# Substitutions in a minibinder for a NUDIX hydrolase

An isoleucine on a loop, surrounded by side chains from the binder, is the landmark of this site on a NUDIX hydrolase from Tissierellia. The target sequence may be one domain of that protein, and the binder is an 82-residue helical miniprotein.

Target sequence: MLYFRNIVTAFLFYDNQVLLMKRGEDRKIAPGYWFGVGGHMEPEEINNPYSAIYREILEETGISKDKLVDFNLKYIVYNKDPDKDEVVVNHIFFGKLSSKEFVDSDEGKLFWIDKEDALTKEFHPVIKIVLANYFKNKKAEILVGVAHPEEPYTWWYPL

Starting binder: SLKEKLIAAYEKMLEALENGEDYTEAAIEVEKLEKELAKEDPEYAEYVDIDGDFGLFLNAEDFMPKEELIELIKEEIEELKQ

The predicted pose of the binder on its target:
Amino acid sequence: MLYFRNIVTAFLFYDNQVLLMKRGEDRKIAPGYWFGVGGHMEPEEINNPYSAIYREILEETGISKDKLVDFNLKYIVYNKDPDKDEVVVNHIFFGKLSSKEFVDSDEGKLFWIDKEDALTKEFHPVIKIVLANYFKNKKAEILVGVAHPEEPYTWWYPL
Amino acid sequence: SLKEKLIAAYEKMLEALENGEDYTEAAIEVEKLEKELAKEDPEYAEYVDIDGDFGLFLNAEDFMPKEELIELIKEEIEELKQ
């Protein structure tokens, strides 16, 4: 049976900085890795990724959705390991914040990182590819990504 | 107990990994049971930090070799038995 794991991720900007979360070095998986704000979609949210990402942003940063500017779904990435019956579907949002204020969560510490330093951080490979694409691609289109085990590691399909 | 169920779920995951089989169902059960145990045991809650667990067990091989994941799970089982 094929399982779907639905995830939402947000990259939020203030001026030339992006808000990122760093996992603690004491974590059992991905210690010290960097992430956008996000998490699993709840079952009742599956038909509305916006509901899920607004909830995750509030839970992880204390930021309410009314502080978000130009906040849109930009990428949907399908990632399946050929040896597993699970597909990870990541709904990736980009937007701006009207202020830099936030409250840290138990998941990790939040940092404002200069846009030019963001790609120096250790991310999941697919997320790093998405960020690199976002910084190079100024089109307003939504992109669907399909992960591959070999270069270019992601095929991009405009919607 | 929740601890015993969690150990059993980890053991299923470990067996699947060692046999080169799909561990998806076992990993989902581990994530569920960790969340439930953390509600009852504050010391465990602090140890696992379930809110940071974006399905990382299911995608753990994106961050480490399979052999390291096997060793990690063995360590988790031993911690739970203590």

Every structure here is computed rather than measured, and each reported effect rests on how a model rates the interface.

The isoleucine is the target's I29, which follows the basic R27 and K28. Elsewhere the target offers Y3 and R5 on a strand, the aromatic Y33 and H124, and a largely acidic stretch from D81 to E86. Substitutions are always in the binder. Each variant is built on the running best and compared with it, beginning with the starting design.

## E31Y/F63L/L72Y

Binder E31, on helix 2, forms a salt bridge with target R5. F63, in a loop, rests against target A30, Y33 and H124, and L72, on helix 5, against target K28 and I29. What does E31Y/F63L/L72Y do?

Predicted affinity falls, and the complex has no reliable placement. Losing a charge pair, losing a ring or adding bulk could each be responsible. The starting design stays.

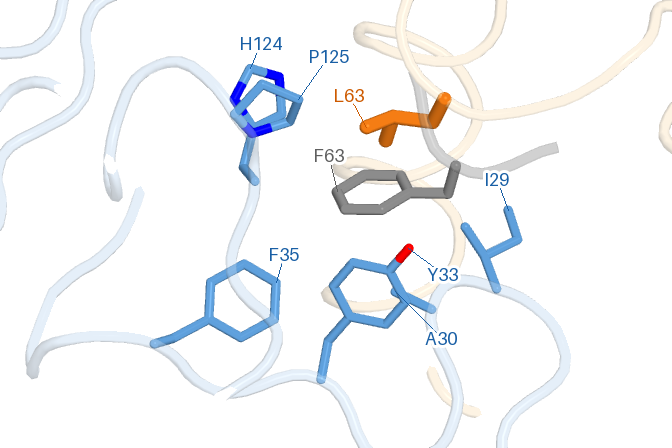
F63L is overlaid on the earlier pose near target A30, Y33 and H124, with the old side chain gray, the new one orange and target residues blue. The close-ups each come from a single predicted structure, whose polar contacts are dashed; some don't hold up in repeat predictions, and the text doesn't count them.

## E31D/E34D/L72Y

On helix 2, binder E31 and E34 pair with target R5 and K28, respectively. How does the design fare with both acids shortened and tyrosine replacing L72 against the target's I29 loop?

Again predicted affinity falls, with no dependable pose. Aspartate may not reach the basic partners, or tyrosine, common to both variants so far, may crowd the loop. None of these is kept.

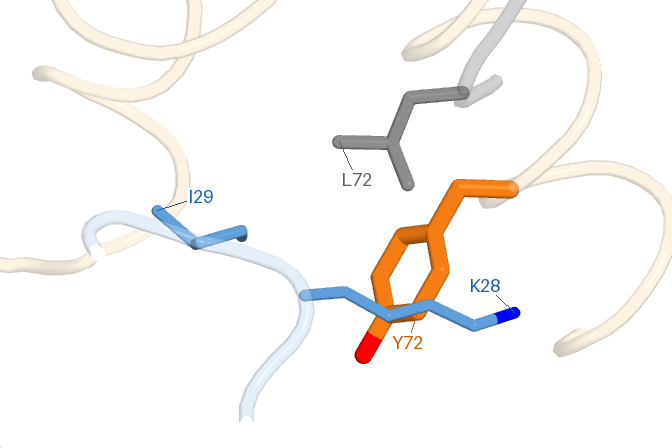
L72Y is shown with target K28 and I29.

## E25L

Binder E25, on helix 2, both hydrogen-bonds to target Y3 and lies against it. Can leucine take its place?

Predicted affinity is essentially unchanged, so E25 stays. Leucine keeps the packing without the hydrogen bond, suggesting that the bond adds little. Elsewhere the salt bridges from binder E31 and E34 disappear, while binder D49 gains one with target R23.

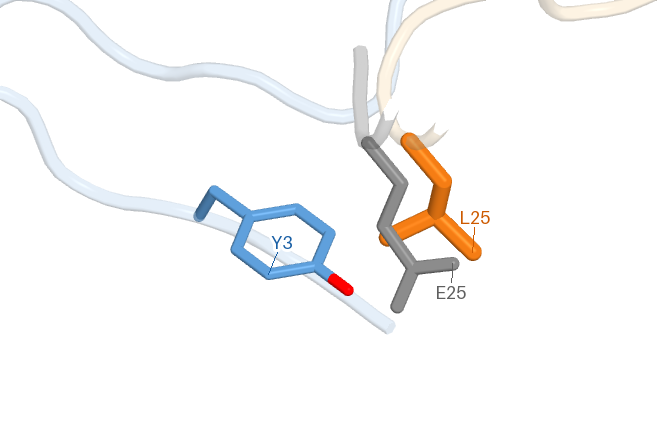
E25L is shown with target Y3.

## D22N/I28H

Binder D22, in a loop, touches target K84 and hydrogen-bonds to the backbone of target D85, bringing two negative charges close. Binder I28, on helix 2, leans on target Y3. What comes of D22N/I28H?

Predicted affinity rises, and this becomes the running best. N22 hydrogen-bonds to target D85 without the repulsion, while H28 keeps the Y3 contact and adds a hydrogen bond to target E86. Binder T24 also engages target D85, though binder Y23 and E25 lose hydrogen bonds. Both new residues plausibly suit an acidic surface, but their shares cannot be separated.

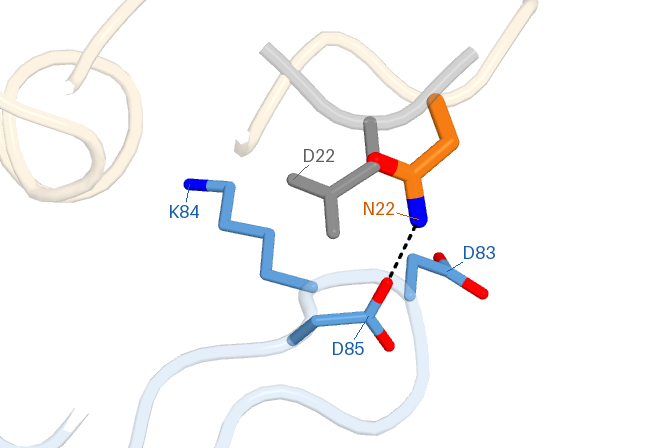
D22N is shown with target D83, K84 and D85.

## F54H

Binder F54, on helix 4, now lies against target F35. Does a smaller, more polar ring make a difference?

Hardly: predicted affinity holds level, and F54 stays. Histidine makes no lasting contact with the target, which suggests that the phenylalanine's packing contributes little overall.

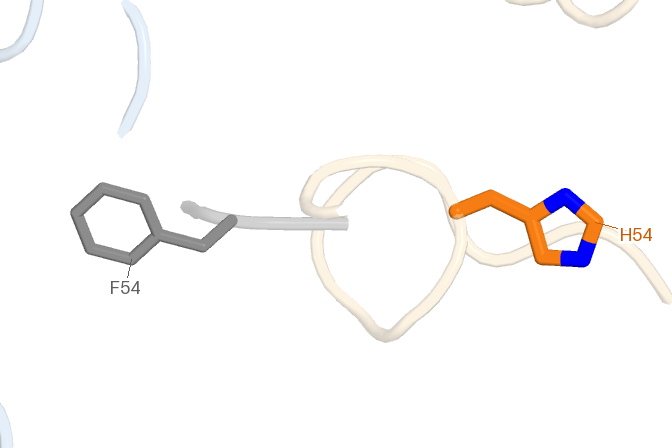
F54H is shown with the old binder overlaid on the new pose and no target residue near enough to draw.

## Y47S/D49E/M64F

Binder Y47, on helix 3, hydrogen-bonds to target K28. In the binder's loops, D49 pairs with target R27 and M64 touches target I29. How does the interface respond to Y47S/D49E/M64F?

Predicted affinity falls sharply, leaving no trustworthy pose, and the variant is dropped. Serine has less reach, glutamate shifts the charge outward and phenylalanine is more rigid than methionine. Any of these might disturb the hold on this target loop.

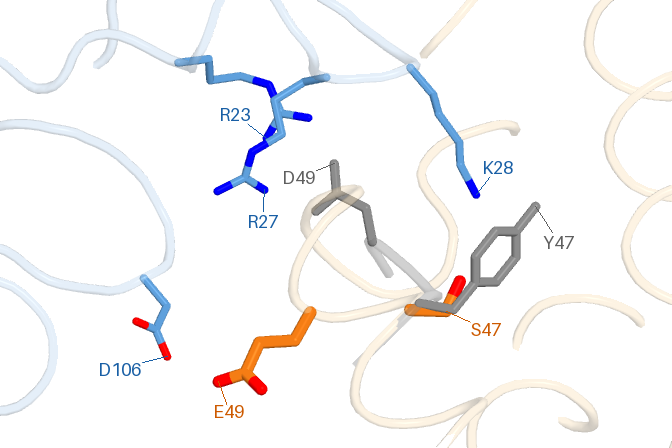
D49E and Y47S are overlaid on the earlier pose near target R23, R27 and K28.

## L58Y

Binder L58, in a loop, nestles against target K84 and E86, and its backbone hydrogen-bonds to K84. What happens with tyrosine here?

Predicted affinity falls, so leucine remains. Yet tyrosine keeps those contacts and adds hydrogen bonds to the backbone of target D85 and E86. The contacts do not explain the result, a reminder that extra hydrogen bonds need not help.

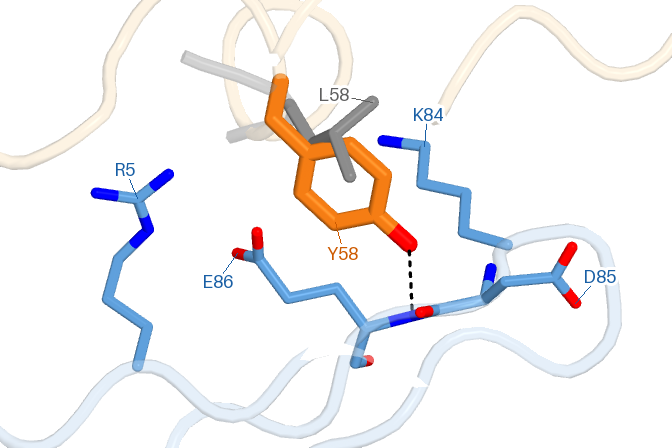
L58Y is shown with target R5, K84, D85 and E86.

## F57M

On helix 4, binder F57 presses against target R5. What if flexible methionine replaces the ring?

There is no clear change in predicted affinity, and F57 stays. Methionine touches target I29 instead, while binder F63 loses its contact there. The ring appears replaceable by another nonpolar side chain.

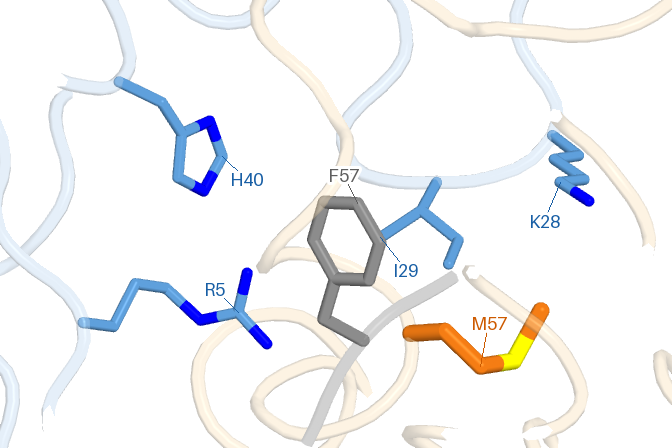
F57M is shown with target R5, K28, I29 and H40.

## F54K/D62M/M64K

Binder F54 touches target F35, and binder M64 touches target I29. Binder D62, in a loop, hydrogen-bonds to target H124 but sits near the like-charged target D81. Where does F54K/D62M/M64K lead?

It leads to a steep fall in predicted affinity and no credible pose, so it is set aside. Methionine cannot reproduce the aspartate's hydrogen bond, and the lysines add positive charge near a target region already rich in it. No single cause is isolated.

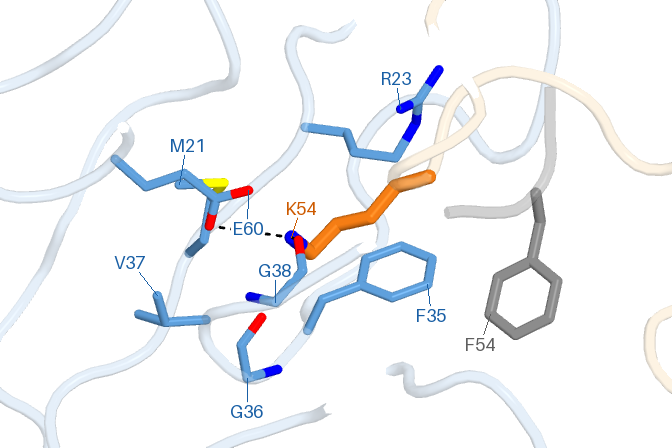
F54K is shown with target residues including R23, F35 and E60.

## E25I

In the running best, binder E25 only grazes target Y3. How does isoleucine compare?

Predicted affinity falls, and E25 is retained. Isoleucine does pack against target Y3, but binder T24 loses packing on target D85, and binder L58 on target K84 and E86. Since leucine was neutral in the starting design, isoleucine's branching next to the helix backbone is a likelier cause than its nonpolar character.

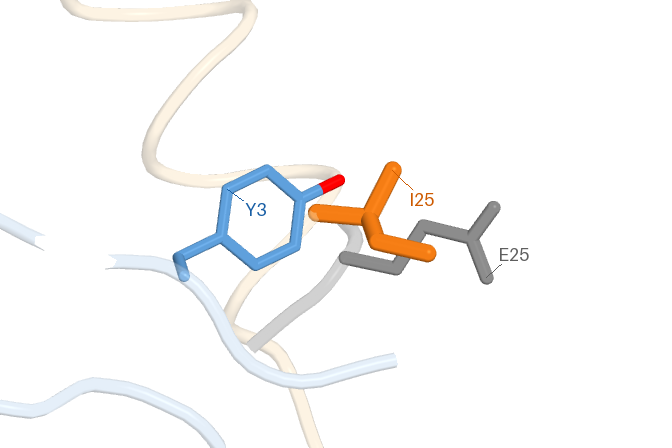
E25I is shown with target Y3.

## F63D

Binder F63 sits among target I29, A30, Y33 and H124. What does aspartate do in this spot?

Predicted affinity falls steeply and no convincing pose emerges, so F63 stays. A small charged group probably cannot cover this nonpolar and aromatic surface, and burying it would cost its surrounding water.

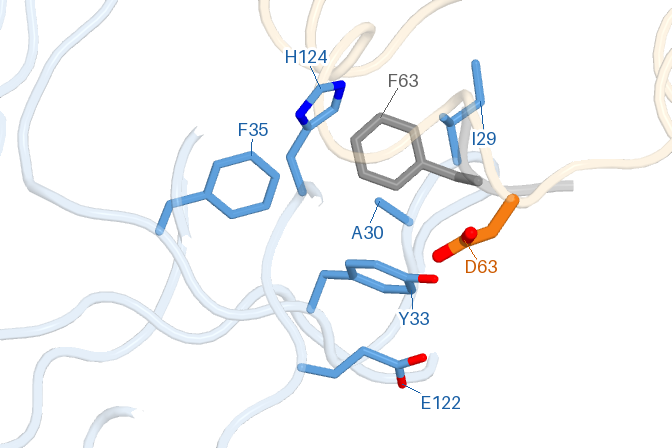
F63D is overlaid on the earlier pose near target I29, A30, Y33 and H124.

## N22E

Binder N22 hydrogen-bonds to target D85 from its loop. What is the effect of the longer, charged glutamate?

The effect is a fall in predicted affinity, and asparagine is kept. Glutamate touches target D85 and bonds to its backbone, but restores the like-charge pairing seen with aspartate. Repulsion is the likely cost.

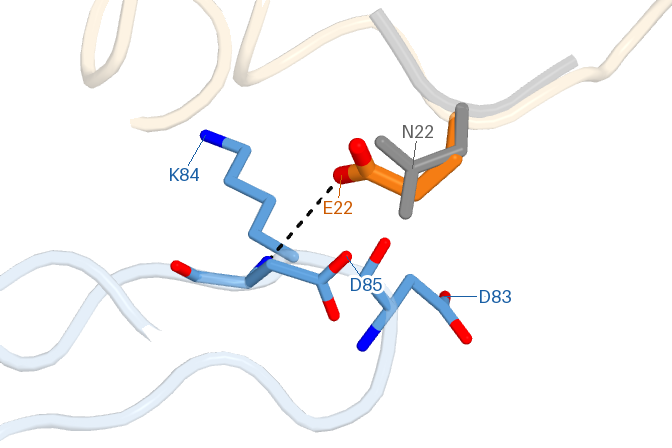
N22E is shown with target D83, K84 and D85.

## L58K

Binder L58 lies against both the basic K84 and the acidic E86 of the target. How does lysine fare there?

Predicted affinity falls a long way, with no settled pose, and L58 remains. Repulsion from target K84 and nearby R5 may outweigh attraction to E86. Taken with the tyrosine result, this suggests a preference for a compact nonpolar side chain.

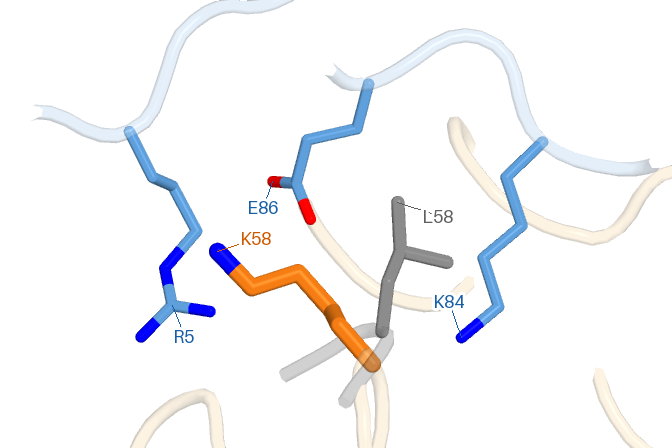
L58K is shown with target R5, K84 and E86.

## G55A/F57L/N59H

On helix 4, binder G55 brushes target I29 and binder F57 contacts target R5. In the following loop, binder N59 only skims target R5, K84, E86 and V88. What does G55A/F57L/N59H bring?

Predicted affinity rises, making this the running best. H59 hydrogen-bonds to target D81 and E86 and rests on V88. A55 reaches target R5 and L57 lightly touches target I29, while binder L58 loses its backbone hydrogen bond. Histidine may suit the acidic patch and alanine may steady the helix, but neither is tested alone.

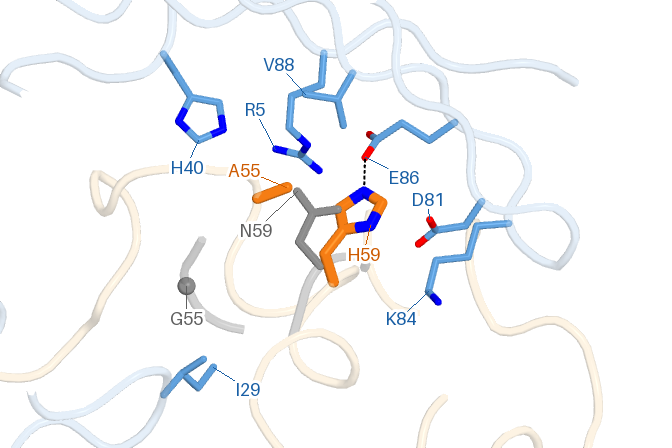
N59H and G55A are shown with target R5, I29, D81, E86 and V88.

## L72I

Binder L72, on helix 5, now rests against target K28. Does its isomer behave differently?

Predicted affinity stays about where it is, and L72 is kept. Isoleucine makes the same contact, so either shape seems adequate against the lysine.

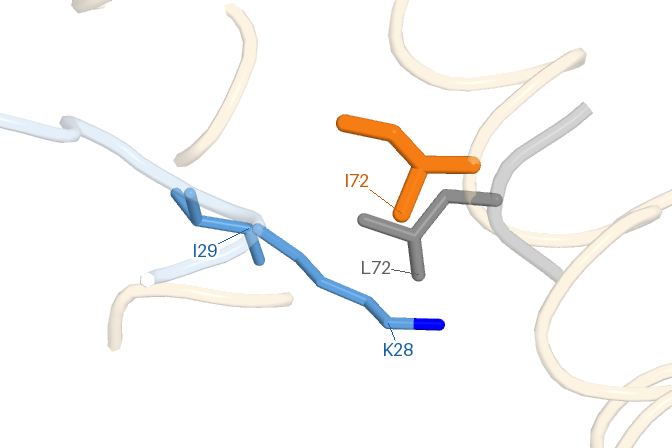
L72I is shown with target K28 and I29.

## H28V/F63M

Binder H28 touches target Y3 and hydrogen-bonds to target E86. Binder F63 contacts target A30, Y33, F35 and H124. What follows when both rings give way to nonpolar side chains in H28V/F63M?

A large fall in predicted affinity follows, with no reliable pose, and neither substitution is kept. Valine cannot make the hydrogen bond, and methionine lacks a flat aromatic face. Either loss, or both, could be the cause.

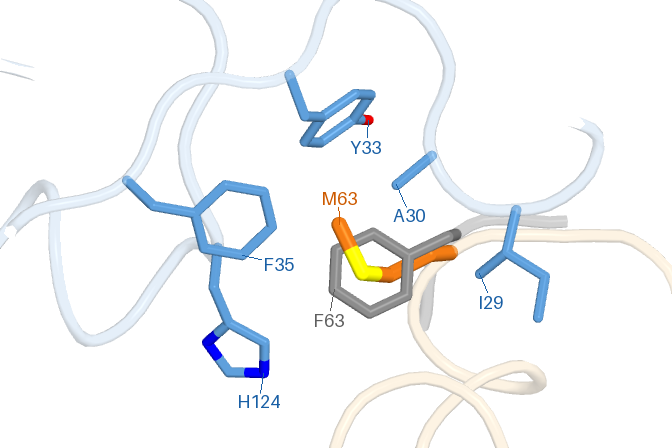
F63M is shown with target I29, A30, Y33, F35 and H124.

## F54A

Binder F54 now touches target I7 and H124. What happens when it is cut back to alanine?

Predicted affinity rises, and F54A is carried forward. Alanine makes no persistent target contact, but neighboring binder D53 trades a like-charge approach to target E107 for a salt bridge with target R23. Binder D49 gains packing on target R27, although binder D51 now approaches E107. Removing bulk may let this segment seat better, which fits the lack of gain from histidine, itself a ring.

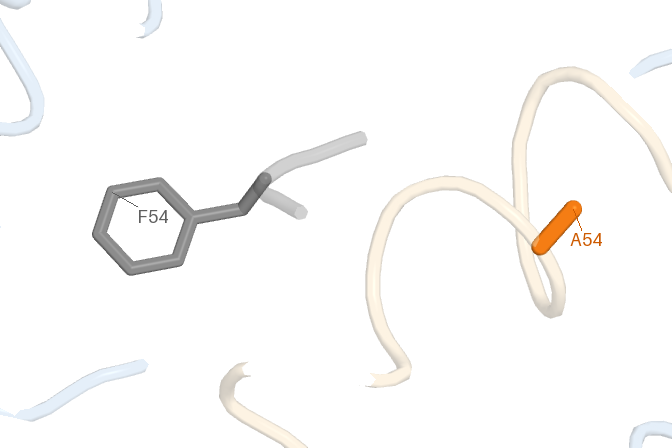
F54A is shown with the old binder overlaid on the new pose and no target residue near enough to draw.

## The resulting design

The best design carries D22N/I28H/F54A/G55A/F57L/N59H. Its predicted affinity is far above that of the start, and its interface is modelled with confidence.

Final binder: SLKEKLIAAYEKMLEALENGENYTEAAHEVEKLEKELAKEDPEYAEYVDIDGDAALLLHAEDFMPKEELIELIKEEIEELKQ

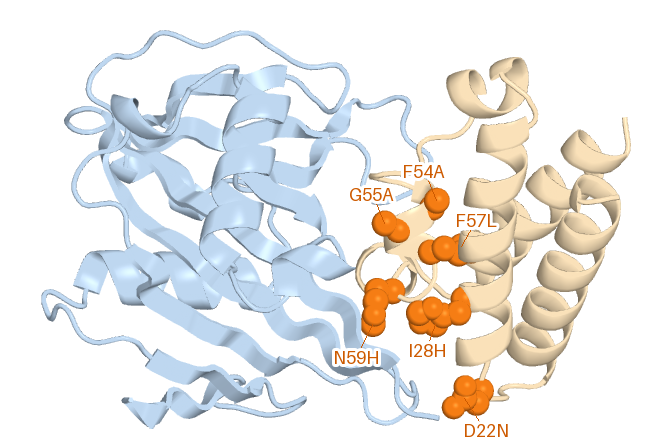
The whole final complex is shown with the target pale blue, the binder pale orange and side chains that differ from the start as orange spheres.

## What this target wants

The predictions favor nonpolar cover around target I29, supplied by binder L56, L57, A60, F63 and M64. Phenylalanine at binder position 63 also spans target A30, Y33 and H124, and every variant replacing it loses predicted affinity, although only aspartate is tested alone. Binder position 58 does best with leucine against target K84 and E86.

Along the target's acidic stretch, the favored designs place uncharged hydrogen-bonding side chains: binder N22 at target D83 and D85, and binder H28 and H59 at target E86. The histidines arrive alongside other substitutions, so their individual value is uncertain. Target R5, R23, R27 and K28 are met by binder acids E31, D49, D53 and E76, none tested singly.

Binder position 54 is best kept small, while positions 57 and 72 tolerate modest nonpolar swaps. The predictions argue against an acid at binder position 22 or 63, tyrosine or lysine at 58, and isoleucine at 25.